Student: The target is the DNA-binding HxlR family transcriptional regulator from Methanococcus maripaludis.

Target sequence: MSILKLLSKAYATDVLNLLNERGEMYFGEILNELDIHKSNLSKLLAEIEENGLVSLKEVSENKRMPKKYYKLTKKGLEILNKCNEIEKIQSENE

Starting minibinder: SDEEYGDLDFDFEAFVKRVIAIAKAGKPLPDDILDKIAKLPPNAKKLARQAYKYPDKAEELIN

In silico complex, binder last:
């Protein structure tokens, strides 16, 4: 999947901005901060991770369900900064 | 609906690259491209419009 196609999805930059602001976050924390359906967030985070914009850490507290933690990568920060720069230029010219 | 969360059914990166090329040439967007942009979901529409207005900055997202 291309970076542009990923960025065209709802909540994509919202997830990146949240991680930039808060640091590493557990899936449930991201879900609570964004008014997004759980299945859509799960798919979106998988796509963001596949494109290298976040790193995934799985922590097993028991054998039943590992907790998934997400952190912005250097690539993810660079992409986010470019998105935010365009938004800033656009807002200044309006 | 899943339009806001779902995949576009065409090659969006190739489309945006074409918009960038037209913008860099200093040409107006043709009507068929304008019609396609107008029908895009909100975030895709914003990206395509930004690519026309700020083609050099939008190109940085590709590379």
């Amino acid at each position: 999947m291309s970076i542009l196609k990923l960025l065209s999805k709802a909540y994509a930059t919202d997830v990146l901005n949240l991680l930039n602001e808060r640091g590493e976050m557990y899936f449930g924390e991201i879900l609570n901060e964004l008014d997004i359906h759980k299945s859509n967030l799960s798919k979106l985070l998988a796509e963001i991770e596949e494109n290298g914009l976040v790193s995934l850490k799985e922590v097993s507290e028991n054998k039943r369900m590992p907790k998934k933690y997400y952190k912005l990568t250097k690539k993810g920060l660079e992409i986010l900064n470019k998105c935010n720069e365009i938004e800033k230029i656009q807002s200044e010219n309006e | 609906s899943d339009e806001e969360y779902g995949d576009l059914d065409f090659d969006f990166e190739a489309f945006v690259k074409r918009v960038i090329a037209i913008a860099k040439a200093g040409k107006p967007l043709p009507d068929d491209i304008l019609d396609k942009i107008a029908k895009l979901p909100p975030n895709a529409k914003k990206l395509a419009r930004q690519a026309y207005k700020y083609p050099d900055k939008a190109e940085e997202l590709i590379n």

Tutor: All structures and binding changes here are computed predictions, not laboratory measurements.

Student: Binder E13, in helix 1, hydrogen-bonds to target S2 and rests against S2 and L4. How would binding shift with E13→Q?

Tutor: It is predicted to weaken, so the starting sequence remains the working design. Glutamine keeps the same contacts, so they don't explain the drop; the lost negative charge may matter.

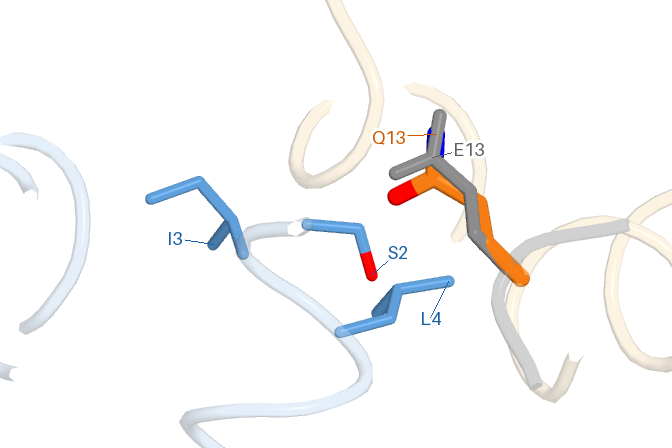
E13→Q, with the old side chain gray, the new one orange, and target S2, I3 and L4 blue. The close-ups each come from a single predicted structure, whose polar contacts are dashed; the description keeps to bonds found in a majority of the models.

Student: Binder N43, in helix 3, touches target S8 and hydrogen-bonds to the K9 backbone. What is your verdict on N43→Q?

Tutor: Neutral; predicted binding is about flat, and N43 stays. The longer amide lies against target S8 and K9 but loses the hydrogen bond, perhaps an even trade.

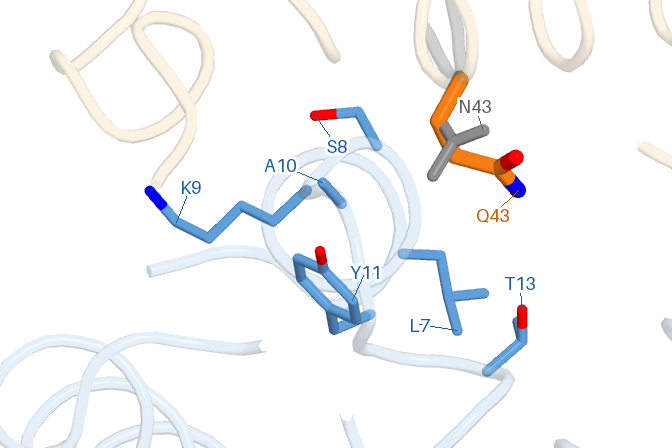
N43→Q beside target L7, S8 and K9.

Student: Binder A44 just grazes target S8. Is the binder improved by A44→L?

Tutor: It appears not; predicted binding worsens greatly. No reliable bound arrangement emerges, so I can only infer that leucine is too bulky for this spot.

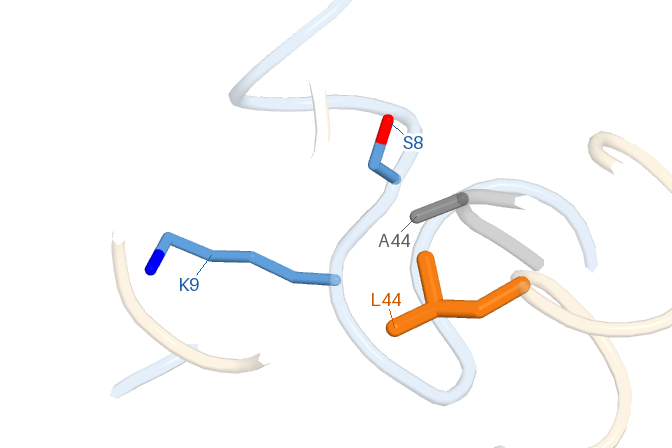
A44→L near target S8 and K9.

Student: Binder E60, in helix 4, lies against target K82, hydrogen-bonds to it through the backbone, and sits near the like-charged target E85. What would E60→K do?

Tutor: Binding is expected to weaken sharply, and the binder can no longer be placed with confidence. Any relief of repulsion from target E85 may be outweighed by putting a positive charge beside K82.

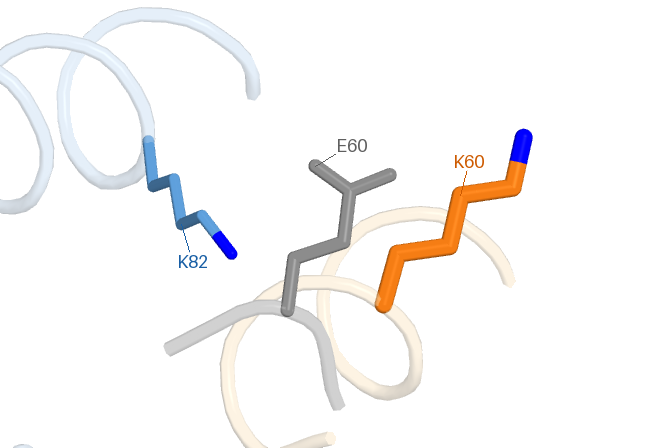
E60→K next to target K82.

Student: Binder L61 nestles among target L4, L7, I79, K82 and C83. How do you judge L61→I?

Tutor: Unfavourable; computed binding goes down. Isoleucine keeps only target K82 and C83. It branches closer to the backbone, which probably fits this largely hydrophobic patch less well.

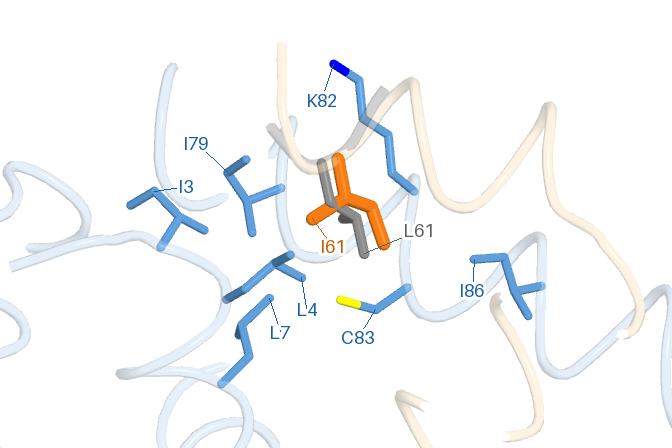
L61→I among target L4, L7, I79, K82 and C83.

Student: Back at binder E60, beside target K82, does E60→W help?

Tutor: Apparently not; modelled binding worsens. Tryptophan spreads over target E78, I79 and K82, but the backbone hydrogen bond goes, and binder K57 ends up near the like-charged target K82. Both replacements suggest that an acid suits this position.

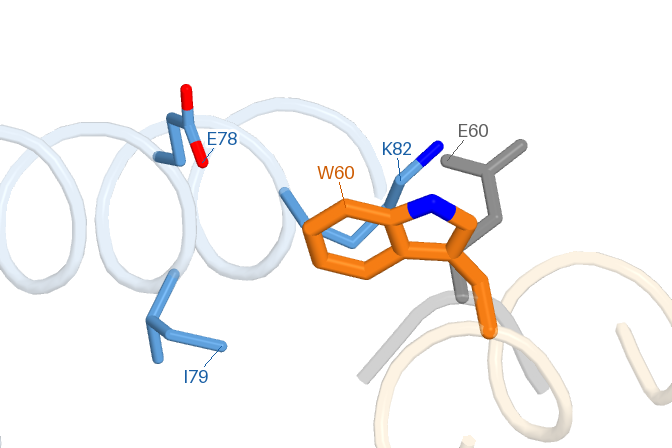
E60→W with target E78, I79 and K82.

Student: In the binder's opening loop, D2 has no lasting contact and Y5 leans on target N40. How would binding respond to D2→N + Y5→L?

Tutor: It is predicted to strengthen, and this candidate becomes the working design. Binder N2 hydrogen-bonds to target K43, while binder L5 still meets target N40 and adds a backbone-to-backbone hydrogen bond with A10. Binder D7 also gains a salt bridge to target K43. The loop seems better seated, though neither mutation can be credited alone.

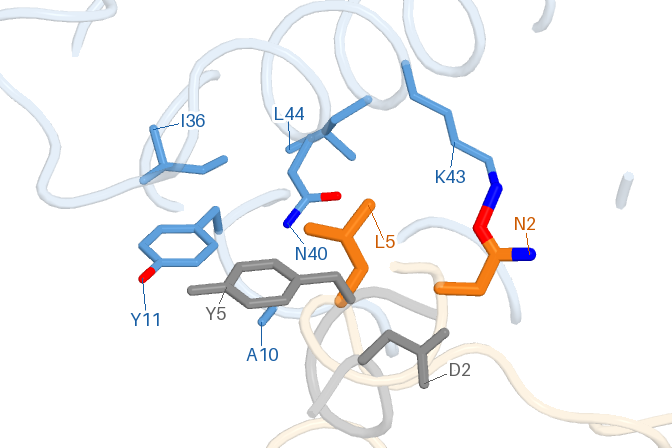
D2→N + Y5→L near target A10, N40 and K43.

Student: Further along that loop, binder F10 only brushes target K5. What is the verdict on F10→Y?

Tutor: Strongly unfavourable; predicted binding falls a long way. Tyrosine finds no stable contact, binder L5 loses target A10 and N40, and binder D7 loses its salt bridge to target K9. The phenylalanine may position the loop in a way that an added hydroxyl disturbs.

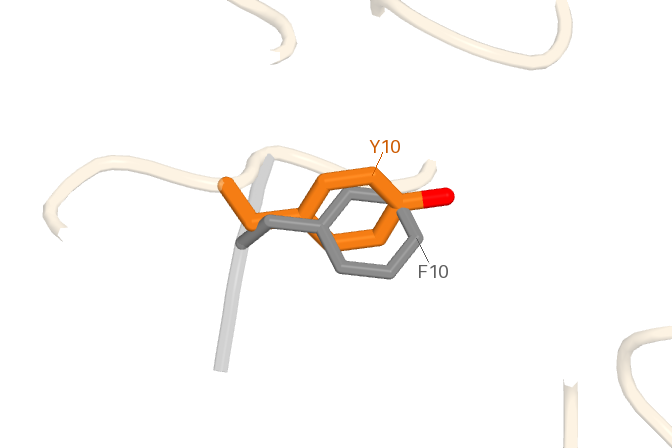
F10→Y, with no target residue close enough to draw.

Student: Binder K57 lies along target E85, I86 and I89, forming a salt bridge with E85, and binder I62 touches target L4. Is K57→P + I62→L an improvement?

Tutor: It appears not; predicted binding hardly changes, so neither is kept. Proline retains target I86 and I89 without the salt bridge, and leucine still meets target L4. Binder E4 gains contacts with target Y11, I36 and H37, while binder E13 leaves target L4. Gains and losses may cancel.

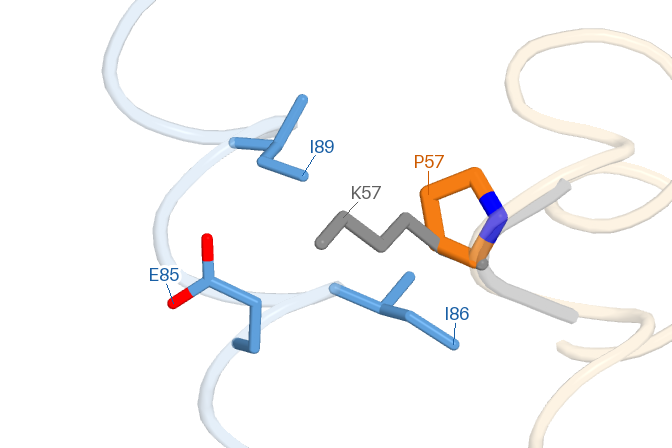
K57→P beside target E85, I86 and I89.

Student: Binder N43 still touches target S8 and bonds to the K9 backbone. How would N43→Q shift binding in the current working design?

Tutor: It is expected to strengthen, and Q43 is carried forward. Glutamine again lies against target S8 and K9, but now binder A44 forms a backbone-to-backbone hydrogen bond with target S8. Binder E4 also meets target I36 and bonds to the H37 backbone. Since this mutation is neutral in the starting sequence, its benefit seems to depend on the altered loop.

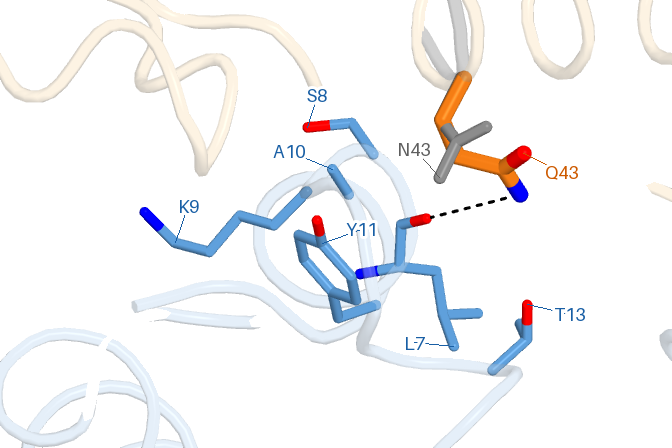
N43→Q alongside target L7, S8 and K9.

Student: Binder A58, in helix 4, makes glancing contact with target I86. How do you rate A58→M?

Tutor: Favourable; computed binding goes up, and M58 joins the working design. Methionine only skims target L4 and I86. Binder L61 gains target C83 but loses L4, binder E60 stops resting against target K82, and the hydrogen bond from binder A44 disappears. These contacts don't readily explain the gain.

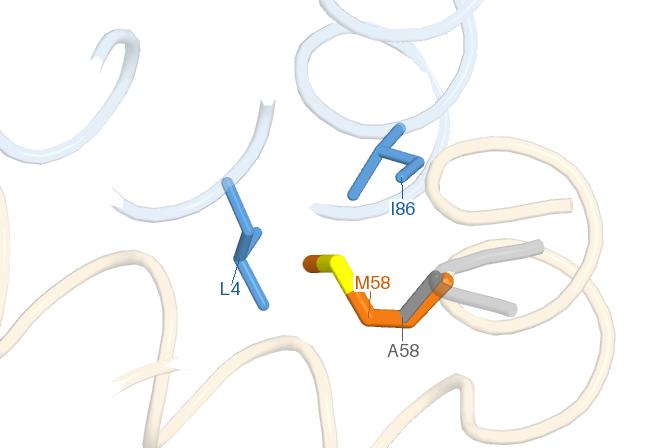
A58→M near target L4 and I86.

Student: Binder E13 still bonds to target S2 and touches L4, while binder Y54 covers target I89 and Q90. Is the binder better with E13→Q + Y54→A?

Tutor: Seemingly not; predicted binding worsens. Glutamine loses the hydrogen bond to target S2, and alanine scarcely reaches target I86 and I89, although binder M58 settles against target I86. Removing the ring plausibly costs packing, but E13→Q is unfavourable alone in the starting sequence, so the blame is hard to divide.

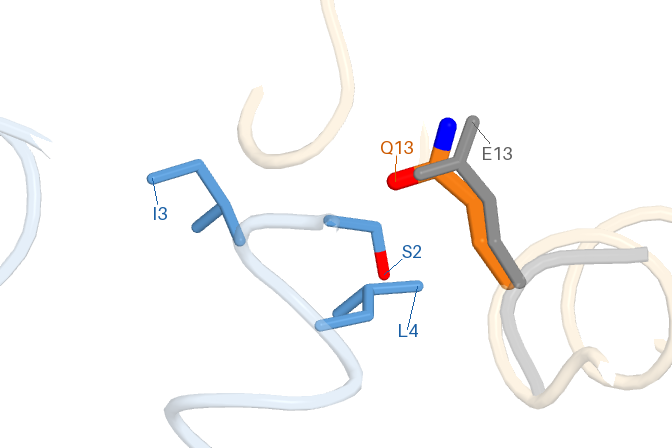
E13→Q beside target S2, I3 and L4.

Student: Binder L47, in helix 3, sits against target L7 and S8. What if it changes along with E13, the partner of target S2 and L4, in E13→Y + L47→F?

Tutor: Binding is predicted to weaken greatly. Phenylalanine adds contacts with target L4 and C83, but tyrosine merely grazes target S2, and binder E4 loses its hold on target I36 and H37. Either ring might displace the binder; extra contact at one position need not help the whole interface.

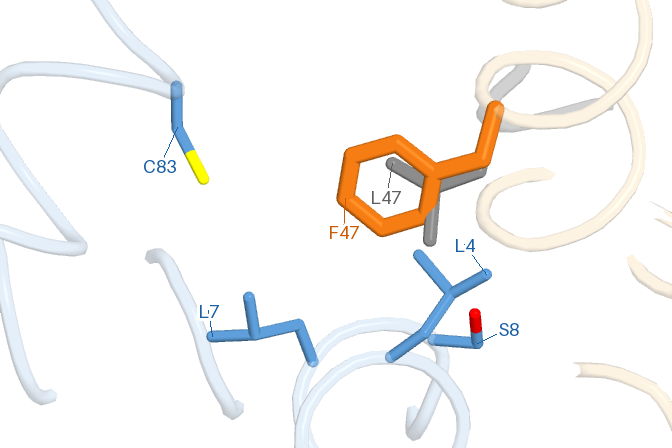
L47→F among target L4, L7, S8 and C83.

Student: Binder E4 now touches target Y11, I36, H37 and N40, hydrogen-bonding to the latter two. What verdict does E4→D get?

Tutor: Unfavourable; modelled binding goes down. Aspartate holds no steady contact, although binder L5 picks up target Y11 and binder K53 forms a salt bridge with target E94. The charge is unchanged, so the shorter side chain probably lacks the reach.

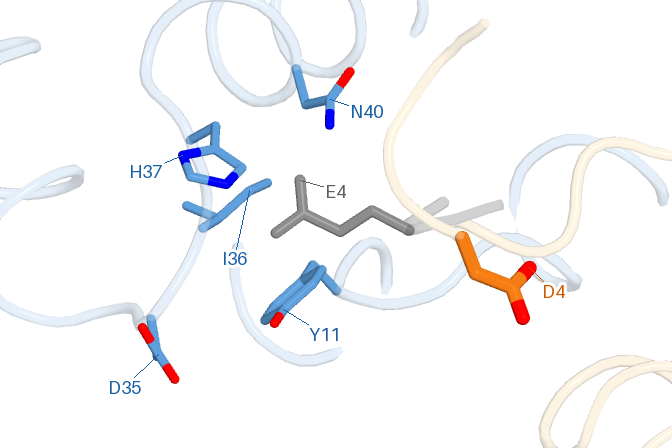
E4→D near target Y11, I36, H37 and N40.

Student: Binder F10 brushes target K5, and binder L61 sits among target L7, I79, K82 and C83. Does F10→T + L61→N improve things?

Tutor: It appears not; predicted binding is far worse, with no trustworthy placement to inspect. Making both hydrophobic residues polar could undermine the loop, the packing of helix 4 against the target, or both.

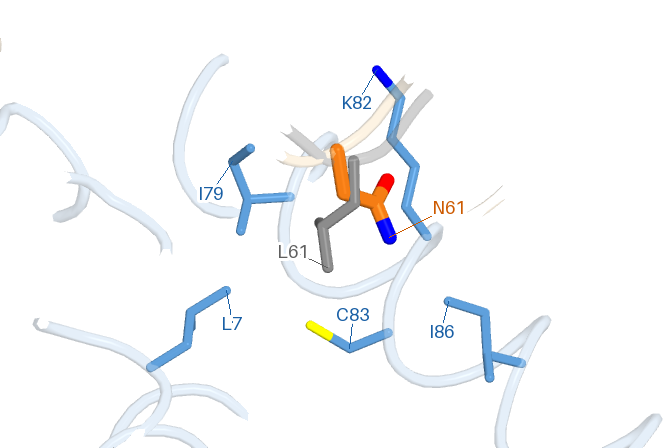
L61→N laid onto the working design's pose, with target L7, I79, K82 and C83.

Student: The backbone of binder L8 hydrogen-bonds to target K5, and binder M58 skims target L4 and I86. How would binding move with L8→R + M58→Q?

Tutor: It is expected to weaken sharply. Arginine loses that bond and only grazes target K5, while glutamine keeps methionine's faint contacts. Binder E4 loses target Y11, I36 and the H37 backbone. A positive charge near the target's lysines may unsettle the loop, but this candidate doesn't separate the two mutations.

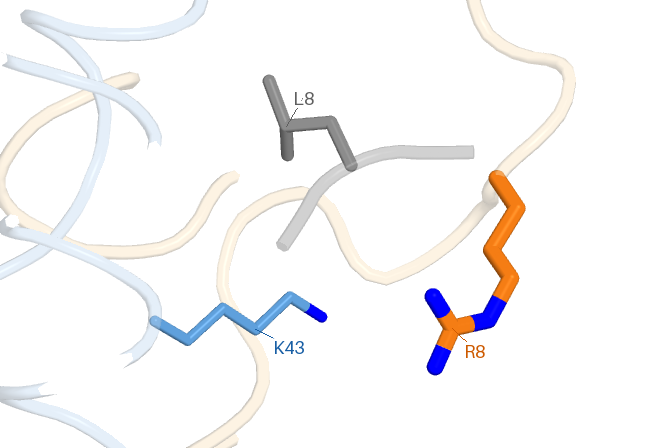
L8→R with target K43, the old binder laid onto the new pose.

Student: Returning to binder E4, which meets target Y11, I36, H37 and N40, how do you judge E4→R?

Tutor: Unfavourable; computed binding drops. Arginine only brushes target A10 and N40, and the hydrogen bonds are gone. Together with the aspartate result, this suggests that the site needs both glutamate's length and its acidic, hydrogen-bond-accepting tip.

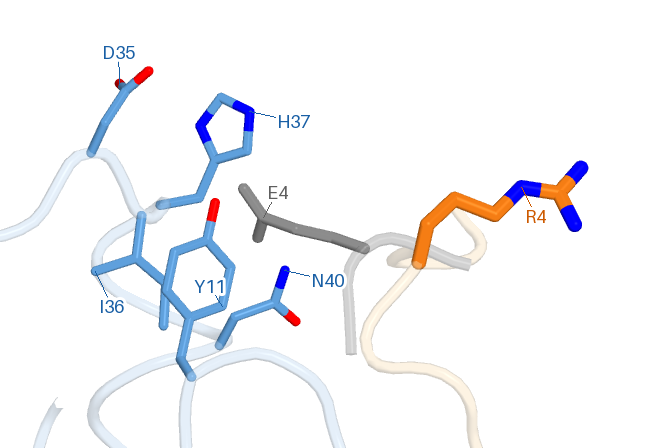
E4→R near target Y11, I36, H37 and N40.

Student: Which design comes out best overall?

Tutor: The one carrying D2→N + Y5→L + N43→Q + A58→M, which is predicted to bind far better than the start.

Its sequence: SNEELGDLDFDFEAFVKRVIAIAKAGKPLPDDILDKIAKLPPQAKKLARQAYKYPDKMEELIN

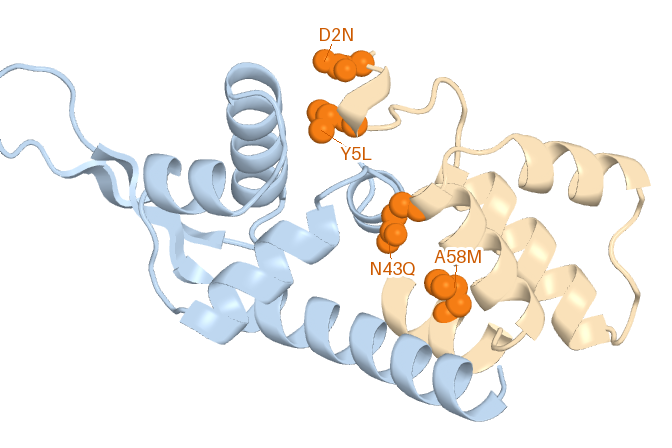
The whole complex, with the target pale blue, the binder pale orange, and the side chains that differ from the start as orange spheres.

Student: So what does this target want from a binder?

Tutor: The predictions favour a closely seated, acidic opening loop. Binder E4 reaches target H37 and N40, binder D7 pairs with target K9 and K43, and the backbones of binder L5 and L8 bond to target A10 and K5. With N2 and L5 in place, glutamine is preferred at binder position 43, against target S8 and K9.

They also favour well-fitted hydrophobic packing. Binder F12, V16 and I62 gather on target L4, binder L47 meets target L7, and binder L61 fits against target L7, I79 and C83. Binder Y54 covers target I89, and binder M58 helps despite little direct contact. Among polar positions, the binder does best keeping acids at 13 and 60, while its K46 and Q50 engage target E87, though those two are never varied.

The changes to avoid in the binder are bulk at 44, early branching at 61, a hydroxyl on F10, a shorter acid at 4, and positive charge at 4 or 60.